Reading a nanobody interface on a DUF2188 domain

A glutamate on one of the target's strands is the landmark of this site, offering a binder both its carboxylate and its backbone for hydrogen bonding. The target is a DUF2188 domain-containing protein from Erythrobacteraceae, possibly just one domain of it, and the binder is a nanobody (VHH). All structures and outcomes here are model predictions, and none comes from an assay.

Target sequence: MHQYCLVTRDAGGKQVAEIEFECLSIAGALDKAKTRLRGSKAELYEDGRPVCSMELVAHTGAWLIGSP

Starting nanobody: EVQLVESGGGLVQTGDSLRLSCAASGSTSDIVLMAWFRQAPGKQRELVARVWSLGSINYADFAKVRFTISRDTAKQTVYLQMSSLRPEDTAVYYCAVTDRFARYWGQGTQVTVSS

Modelled complex:
């Protein structure tokens, strides 16, 4: 079981939300992240370590998963 | 790159209080998390507490009652207030900082609690 945090930012790069949850794996965390995000960009952290970036492709419902 | 300077460690007696400080400098604009870890001789490094940039705090179970983490965003400094110290709290305490790219570590400050 790992602690995850999604950090979302506005267009200027300012942090606007921190969304915490627990999951057994990164794959499960990504699935939860996609349903809990209210913005288009986020960073995922596992136990306080950077994991990846996430970006919603405009109006497609598809997410780009990238390096931190 | 982020540089970390820890201070406040030392030798104290059982029941004493101690406040650790860690100042971050360098490329600090992307910091999302500041934390304290500790490592006793022969043991693995373990989380004590962490604070996220918007104020969310997580404590290890052993720290929840006796320790308080806080940060001063203007100074990019994180603190650990330790109360009712016990010999089992003896360890090197490490400051850690996370940005979107990596986690950075301080060199550590020794805390020794005598009976």
């Amino acid at each position: 079981m790992h602690q995850y945090c999604l950090v979302t930012r506005d267009a200027g790069g300012k942090q606007v939300a921190e969304i915490e949850f627990e999951c057994l794996s990164i794959a499960g965390a990504l699935d939860k992240a996609k349903t809990r995000l209210r913005g288009s960009k986020a960073e995922l952290y596992e136990d306080g370590r950077p994991v990846c970036s996430m970006e919603l492709v405009a109006h497609t419902g598809a997410w780009l998963i990238g390096s931190p | 790159e982020v540089q970390l300077v820890e201070s406040g460690g030392g030798l104290v007696q059982t029941g004493d209080s101690l406040r650790l400080s860690c100042a971050a400098s360098g490329s600090t604009s992307d910091i999302v998390l500041m934390a304290w870890f500790r490592q006793a001789p022969g043991k693995q490094r373990e989380l004590v507490a962490r604070v996220w940039s918007l104020g969310s705090i997580n404590y290890a179970d052993f720290a929840k009652v006796r320790f308080t983490i806080s940060r001063d965003t203007a100074k990019q400094t994180v603190y650990l207030q330790m109360s009712s110290l016990r010999p089992e709290d003896t360890a090197v305490y490490y400051c850690a900082v996370t940005d979107r790219f990596a986690r950075y570590w301080g060199q550590g400050t020794q805390v020794t609690v005598s009976s």

Numbering is sequential along each chain and follows no antibody scheme. The glutamate is target E18, which binder S53, L54 and S56 in CDR2 all reach. Next to them, binder W52 lies against target C5, V7, E18, Y45 and G48. CDR1 meets target Q15, Y45 and G48, while CDR3 spans target E43, P50, P68 and the D47/G48 loop. Each variant is built on and compared with the incumbent, the best design so far.

The first variant, R103->W in CDR3, is predicted to be strongly deleterious. The arginine hydrogen bonds to the backbone of target D47 and G48, though it sits near the like charge of target R49. With tryptophan, the model finds no reliable binding arrangement. A rigid, bulky ring may simply fit poorly beside this loop.

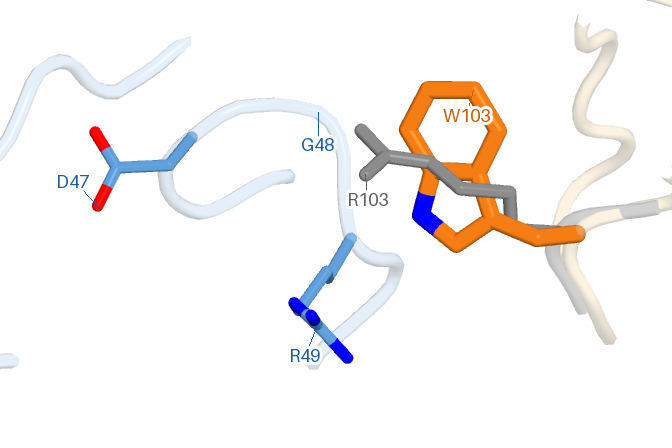
R103->W beside target D47, G48 and R49, with the old side chain in gray, the new one in orange and target residues in blue. The close-ups each come from a single predicted structure, whose polar contacts are dashed; the text goes by what most predictions agree on, which may be fewer bonds.

Pairing L54->Y in CDR2 with T98->V in CDR3 is expected to hurt badly. Leucine lies along target Q15 through E18, and threonine touches target Y45 and P50 while hydrogen bonding to the G48 backbone. Tyrosine adds bulk and valine removes a hydroxyl. Either could explain why no trustworthy complex emerges.

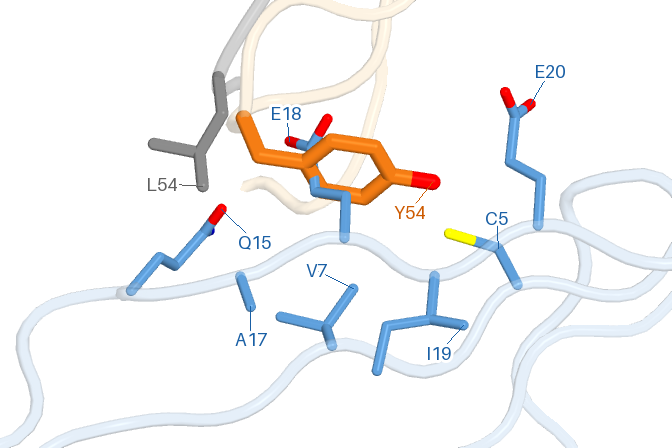
L54->Y laid onto the earlier design's pose, near target Q15, A17, E18 and E20.

S53->R in CDR2 with R103->K is far inferior by the score. Binder S53 hydrogen bonds to target Q15 and, through its backbone, to E18, in a spot that may lack room for arginine. Lysine at 103 keeps the charge but loses the forked group suited to bridging backbone oxygens. The variant's placement is uncertain.

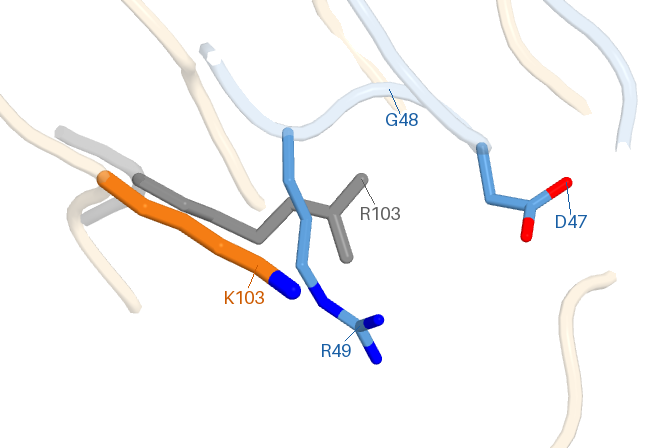
R103->K laid onto the earlier design's pose, with target D47, G48 and R49.

Two CDR2 replacements, W52->N and N58->H, are predicted to impair binding severely. Asparagine cannot cover the broad patch around target C5, V7 and Y45 as tryptophan does, and histidine alters the hydrogen bond partner of target E20. The missing ring is the likelier reason the model cannot settle on a complex, but it is not tested alone.

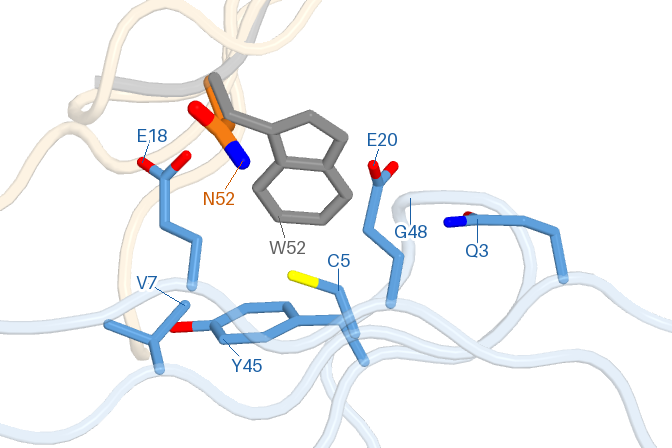
W52->N laid onto the earlier design's pose, among target C5, V7, E18, Y45 and G48.

A variant with V32->Q in CDR1 and L54->H is predicted to be highly deleterious. Valine rests on the ring of target Y45, and leucine on the stretch leading to E18. Both nonpolar contacts pass to more polar side chains, which plausibly accounts for the lack of a convincing pose.

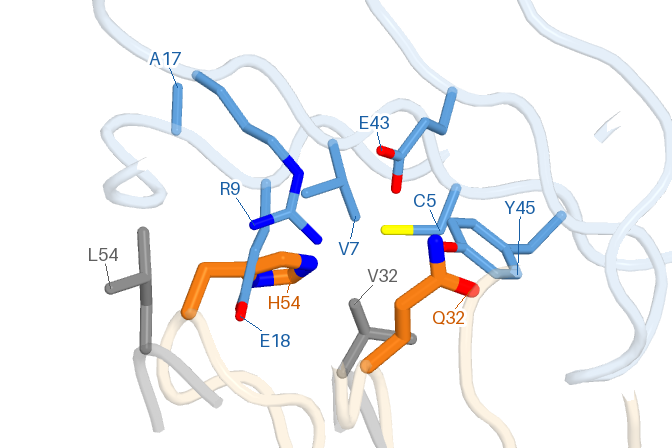
L54->H and V32->Q laid onto the earlier design's pose, with target V7, R9, A17, E18 and Y45.

L33->F in CDR1 plus G55->S in CDR2 is expected to hurt a great deal. Leucine sits against target G48, while the glycine only grazes E18. Phenylalanine may crowd the target loop, or serine may strain a turn that prefers glycine. With no dependable structure, the two explanations cannot be separated.

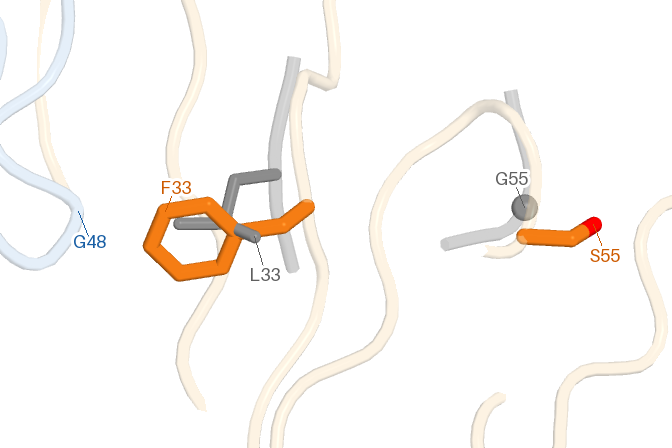
L33->F and G55->S, with target G48.

L33->H with R50->I in CDR2 is predicted to improve binding, and this variant becomes the incumbent. Histidine keeps the contact with target G48 and adds a hydrogen bond to its backbone, which leucine's side chain cannot do. Binder position 50 only skims the loop before and after. The gain comes even though binder T98 loses its hold on target Y45 and G48, and binder R100 trades packing on target E43 for packing on the like-charged R9. The new hydrogen bond is a plausible cause, though not an isolated one.

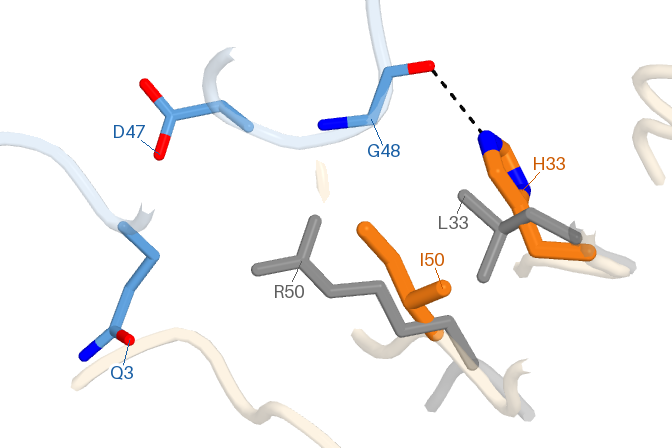
R50->I and L33->H near target Q3, D47 and G48.

Restoring arginine with I50->R, together with A102->I in CDR3, is predicted to be beneficial, and both carry forward. Where isoleucine hardly reached the loop, binder R50 now hydrogen bonds to the target D47 backbone and lies against G48. Binder I102 brushes target P50, whereas alanine had no lasting contact. Binder T98, R100 and F101 also regain packing on target P50, E43 and P68, respectively, so better seating of CDR3 may contribute.

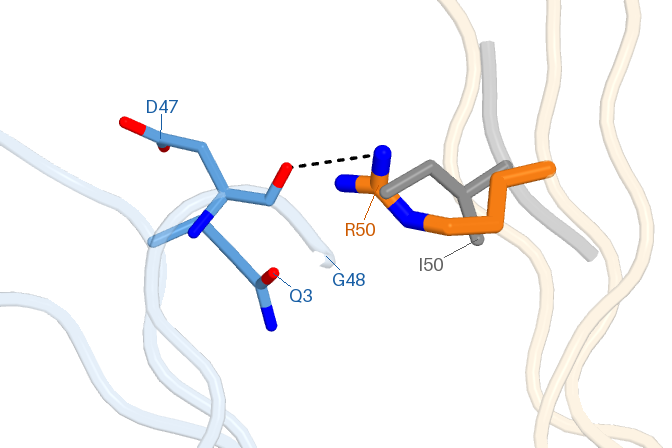
I50->R with target Q3, D47 and G48.

On its own, R103->Q is superior by the score and gives a new incumbent. The arginine's hydrogen bond to the target G48 backbone disappears, and glutamine makes no persistent contact. Binder T98 also leaves target P50. The gains lie elsewhere: binder D30 in CDR1 forms a salt bridge with target R9 and a hydrogen bond to Q15, and the binder R100 backbone bonds to target Y45. A modest, neutral side chain may let the loops settle better. Removing charge is unlikely to be the whole story, since tryptophan does that too, albeit in the starting design.

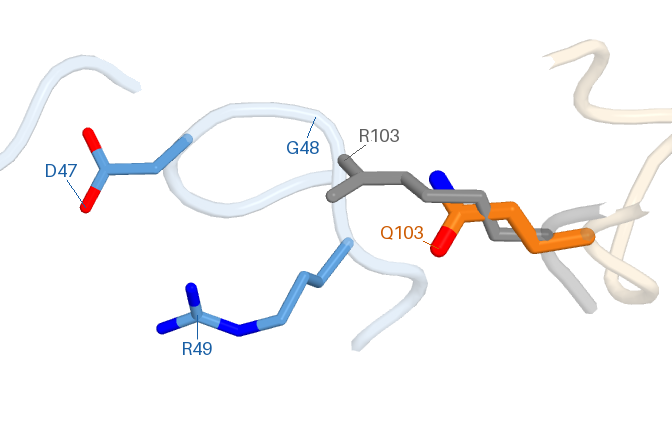
R103->Q beside target D47, G48 and R49.

R50->N combined with L54->K is predicted to impair binding sharply. Asparagine falls out of contact with the target D47/G48 loop. Lysine retains only packing on target E18, giving up leucine's wider contact and backbone hydrogen bond without gaining a salt bridge. The nanobody shifts, and CDR1 loses its hydrogen bonds to target Q15 and G48. Opposite charges in proximity do not guarantee a useful pair.

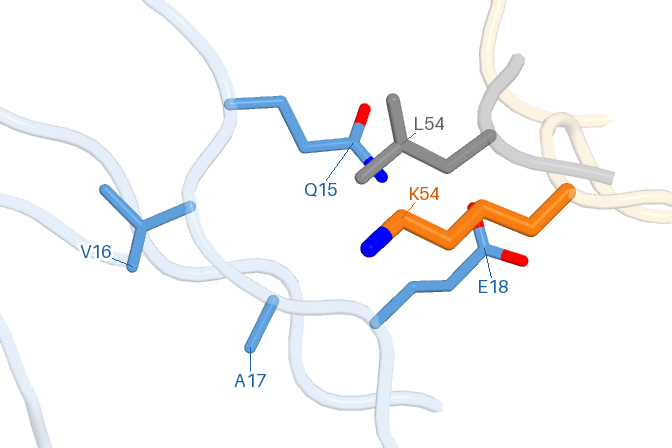
L54->K along target Q15, V16, A17 and E18.

The neighbouring replacements L54->N and G55->D are far inferior by the score. Asparagine offers less nonpolar surface to target Q15 through E18, and aspartate brings a negative charge to a position that skirts E18. Lost packing and repulsion are both reasonable guesses, as the model yields no credible complex.

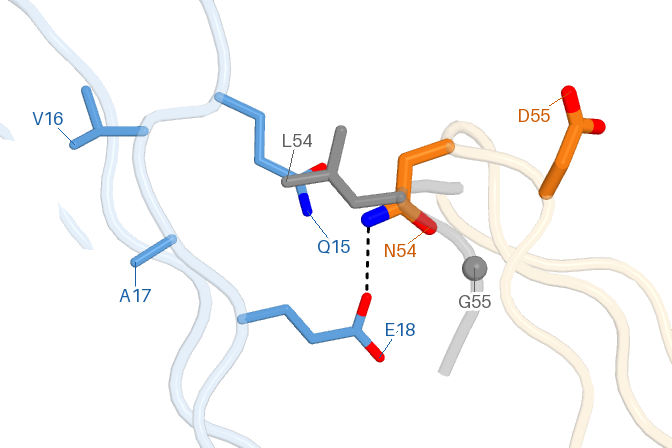
L54->N and G55->D with target Q15, V16, A17 and E18.

Within CDR1, D30->N and H33->I together are expected to hurt substantially. Asparagine loses aspartate's links to target R9 and Q15, and isoleucine still touches target G48 but cannot hydrogen bond to it. The backbone bonds from binder I31 to target Q15 and from binder R100 to target Y45 also go, as does binder F101 packing on target E43. Binder S53 and T98 pick up target Q15 and P50, apparently too little to compensate.

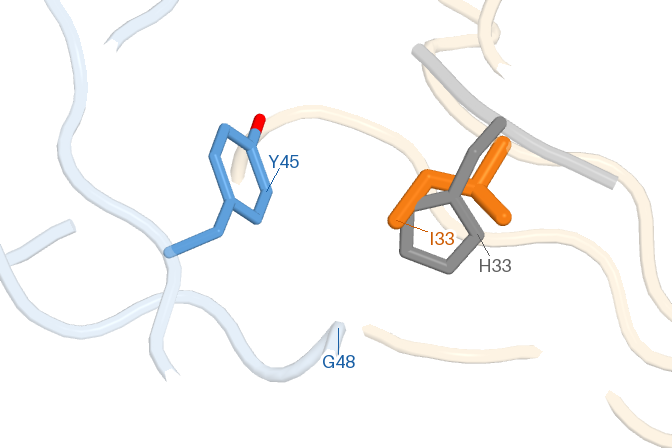
H33->I near target Y45 and G48.

I31->Y in CDR1 with T98->M is predicted to be neutral, so the incumbent stays. Position 31 loses its backbone hydrogen bond to target Q15, and binder L54 slips off target V16. Methionine reaches target P50, where threonine was only brushing Y45 and G48. The changes may cancel, or each may matter little.

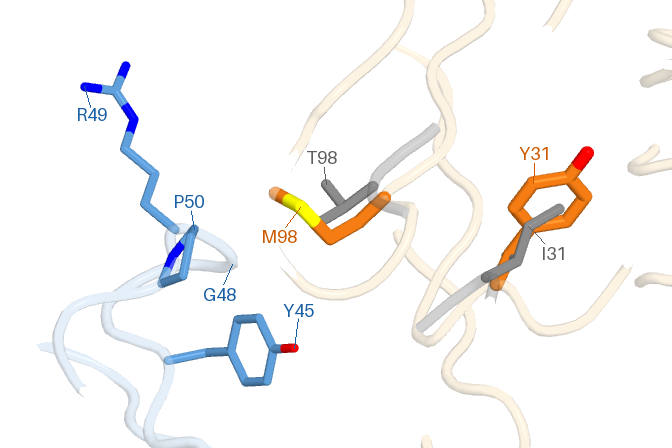
T98->M and I31->Y with target Y45, G48, R49 and P50.

L54->Y, this time with R100->N in CDR3, is predicted to be severely deleterious. Besides exchanging the leucine that lines target Q15 through E18, it removes the arginine's salt bridge to target E43. Any relief from repulsion by target R9 seems insufficient, and the binding geometry is left unresolved.

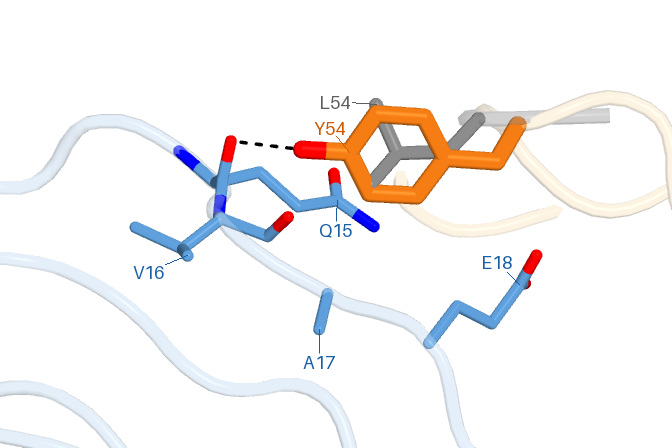
L54->Y against target Q15, V16, A17 and E18.

D30->T with S56->D in CDR2 is predicted to impair binding greatly. Threonine cannot keep the salt bridge to target R9. Binder S56 hydrogen bonds to target E18 through both side chain and backbone, and aspartate would set an acid against an acid. Both look unfavorable, though there is no reliable model to confirm either.

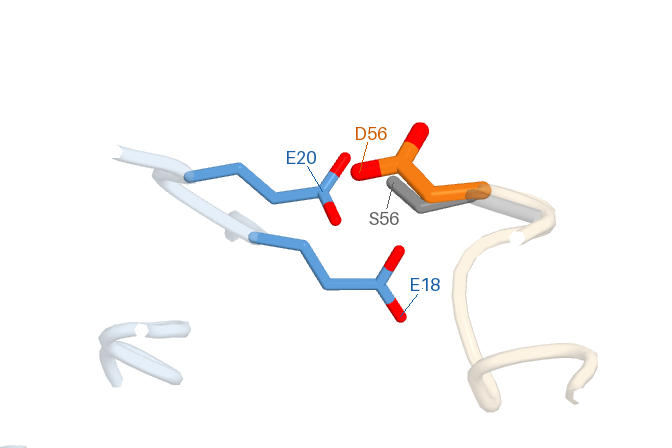
S56->D laid onto the earlier design's pose, beside target E18 and E20.

The single CDR3 replacement F101->L is predicted to be neutral and is not kept. Leucine preserves contact with target E43, P50 and P68 but not target S53, while binder Q103 gains a hydrogen bond to the target G48 backbone. This patch seems to accept hydrophobic bulk without needing an aromatic ring.

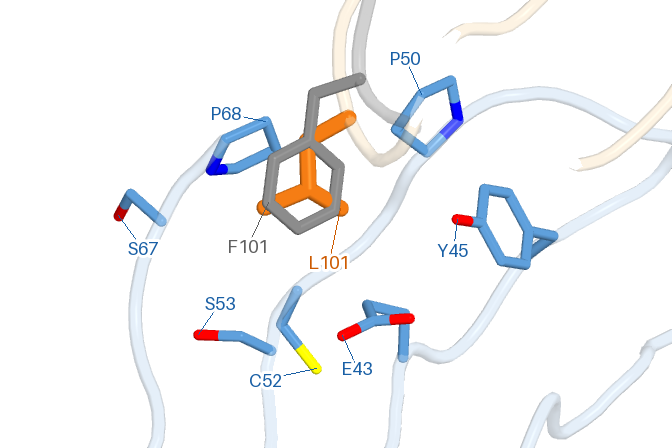
F101->L among target E43, P50, S53 and P68.

R50->W plus L54->S is expected to hurt heavily. Tryptophan removes the arginine that bonds to the target D47 backbone, and serine is too small to cover target Q15 through E18 as leucine does. The model cannot place this variant with any certainty, so the blame remains shared.

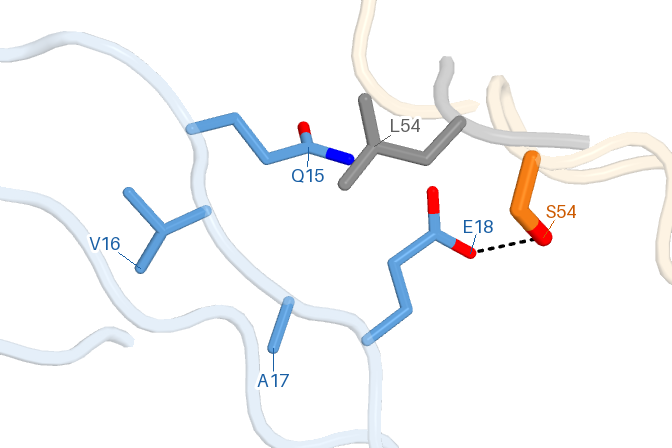
L54->S along target Q15, V16, A17 and E18.

The best design overall carries L33->H, A102->I and R103->Q, with binder R50 back as it began. It is far superior to the start by the score, and its interface is predicted with confidence.

Final nanobody: EVQLVESGGGLVQTGDSLRLSCAASGSTSDIVHMAWFRQAPGKQRELVARVWSLGSINYADFAKVRFTISRDTAKQTVYLQMSSLRPEDTAVYYCAVTDRFIQYWGQGTQVTVSS

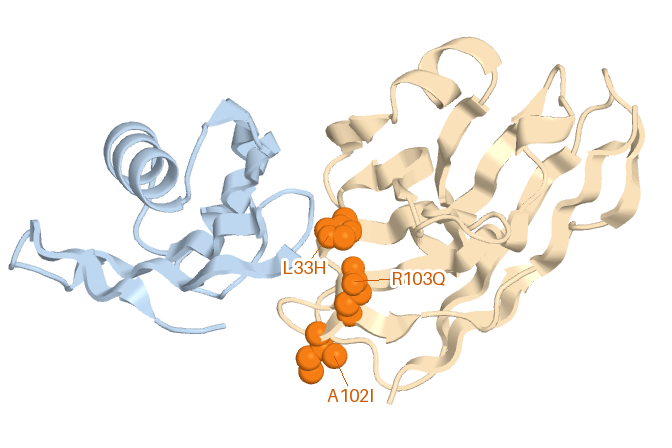
The whole final complex, with the target in pale blue, the binder in pale orange and side chains that differ from the start as orange spheres.

The predictions favor a binder that holds the strand around target E18 with CDR2. That means a large aromatic at binder 52, small polar residues at 53 and 56, leucine at 54, and asparagine at 58 facing target E20. Every variant replacing L54 is predicted to be much worse, although each carries a second replacement, so the case for leucine is consistent but indirect.

Around that core, the favored design offers hydrogen bond donors to the target D47/G48 backbone from binder H33 and R50, and rests binder V32 on target Y45. It pairs binder D30 with target R9 and binder R100 with target E43. Position 101 takes either phenylalanine or leucine, positions 31 and 98 show some latitude, and glutamine is preferred to arginine at 103. The predictions argue against tryptophan at 103 and, on the weaker evidence of paired replacements, against shrinking binder W52, putting acids near target E18, or giving up the salt bridges and the hydrogen bonds to the target loop.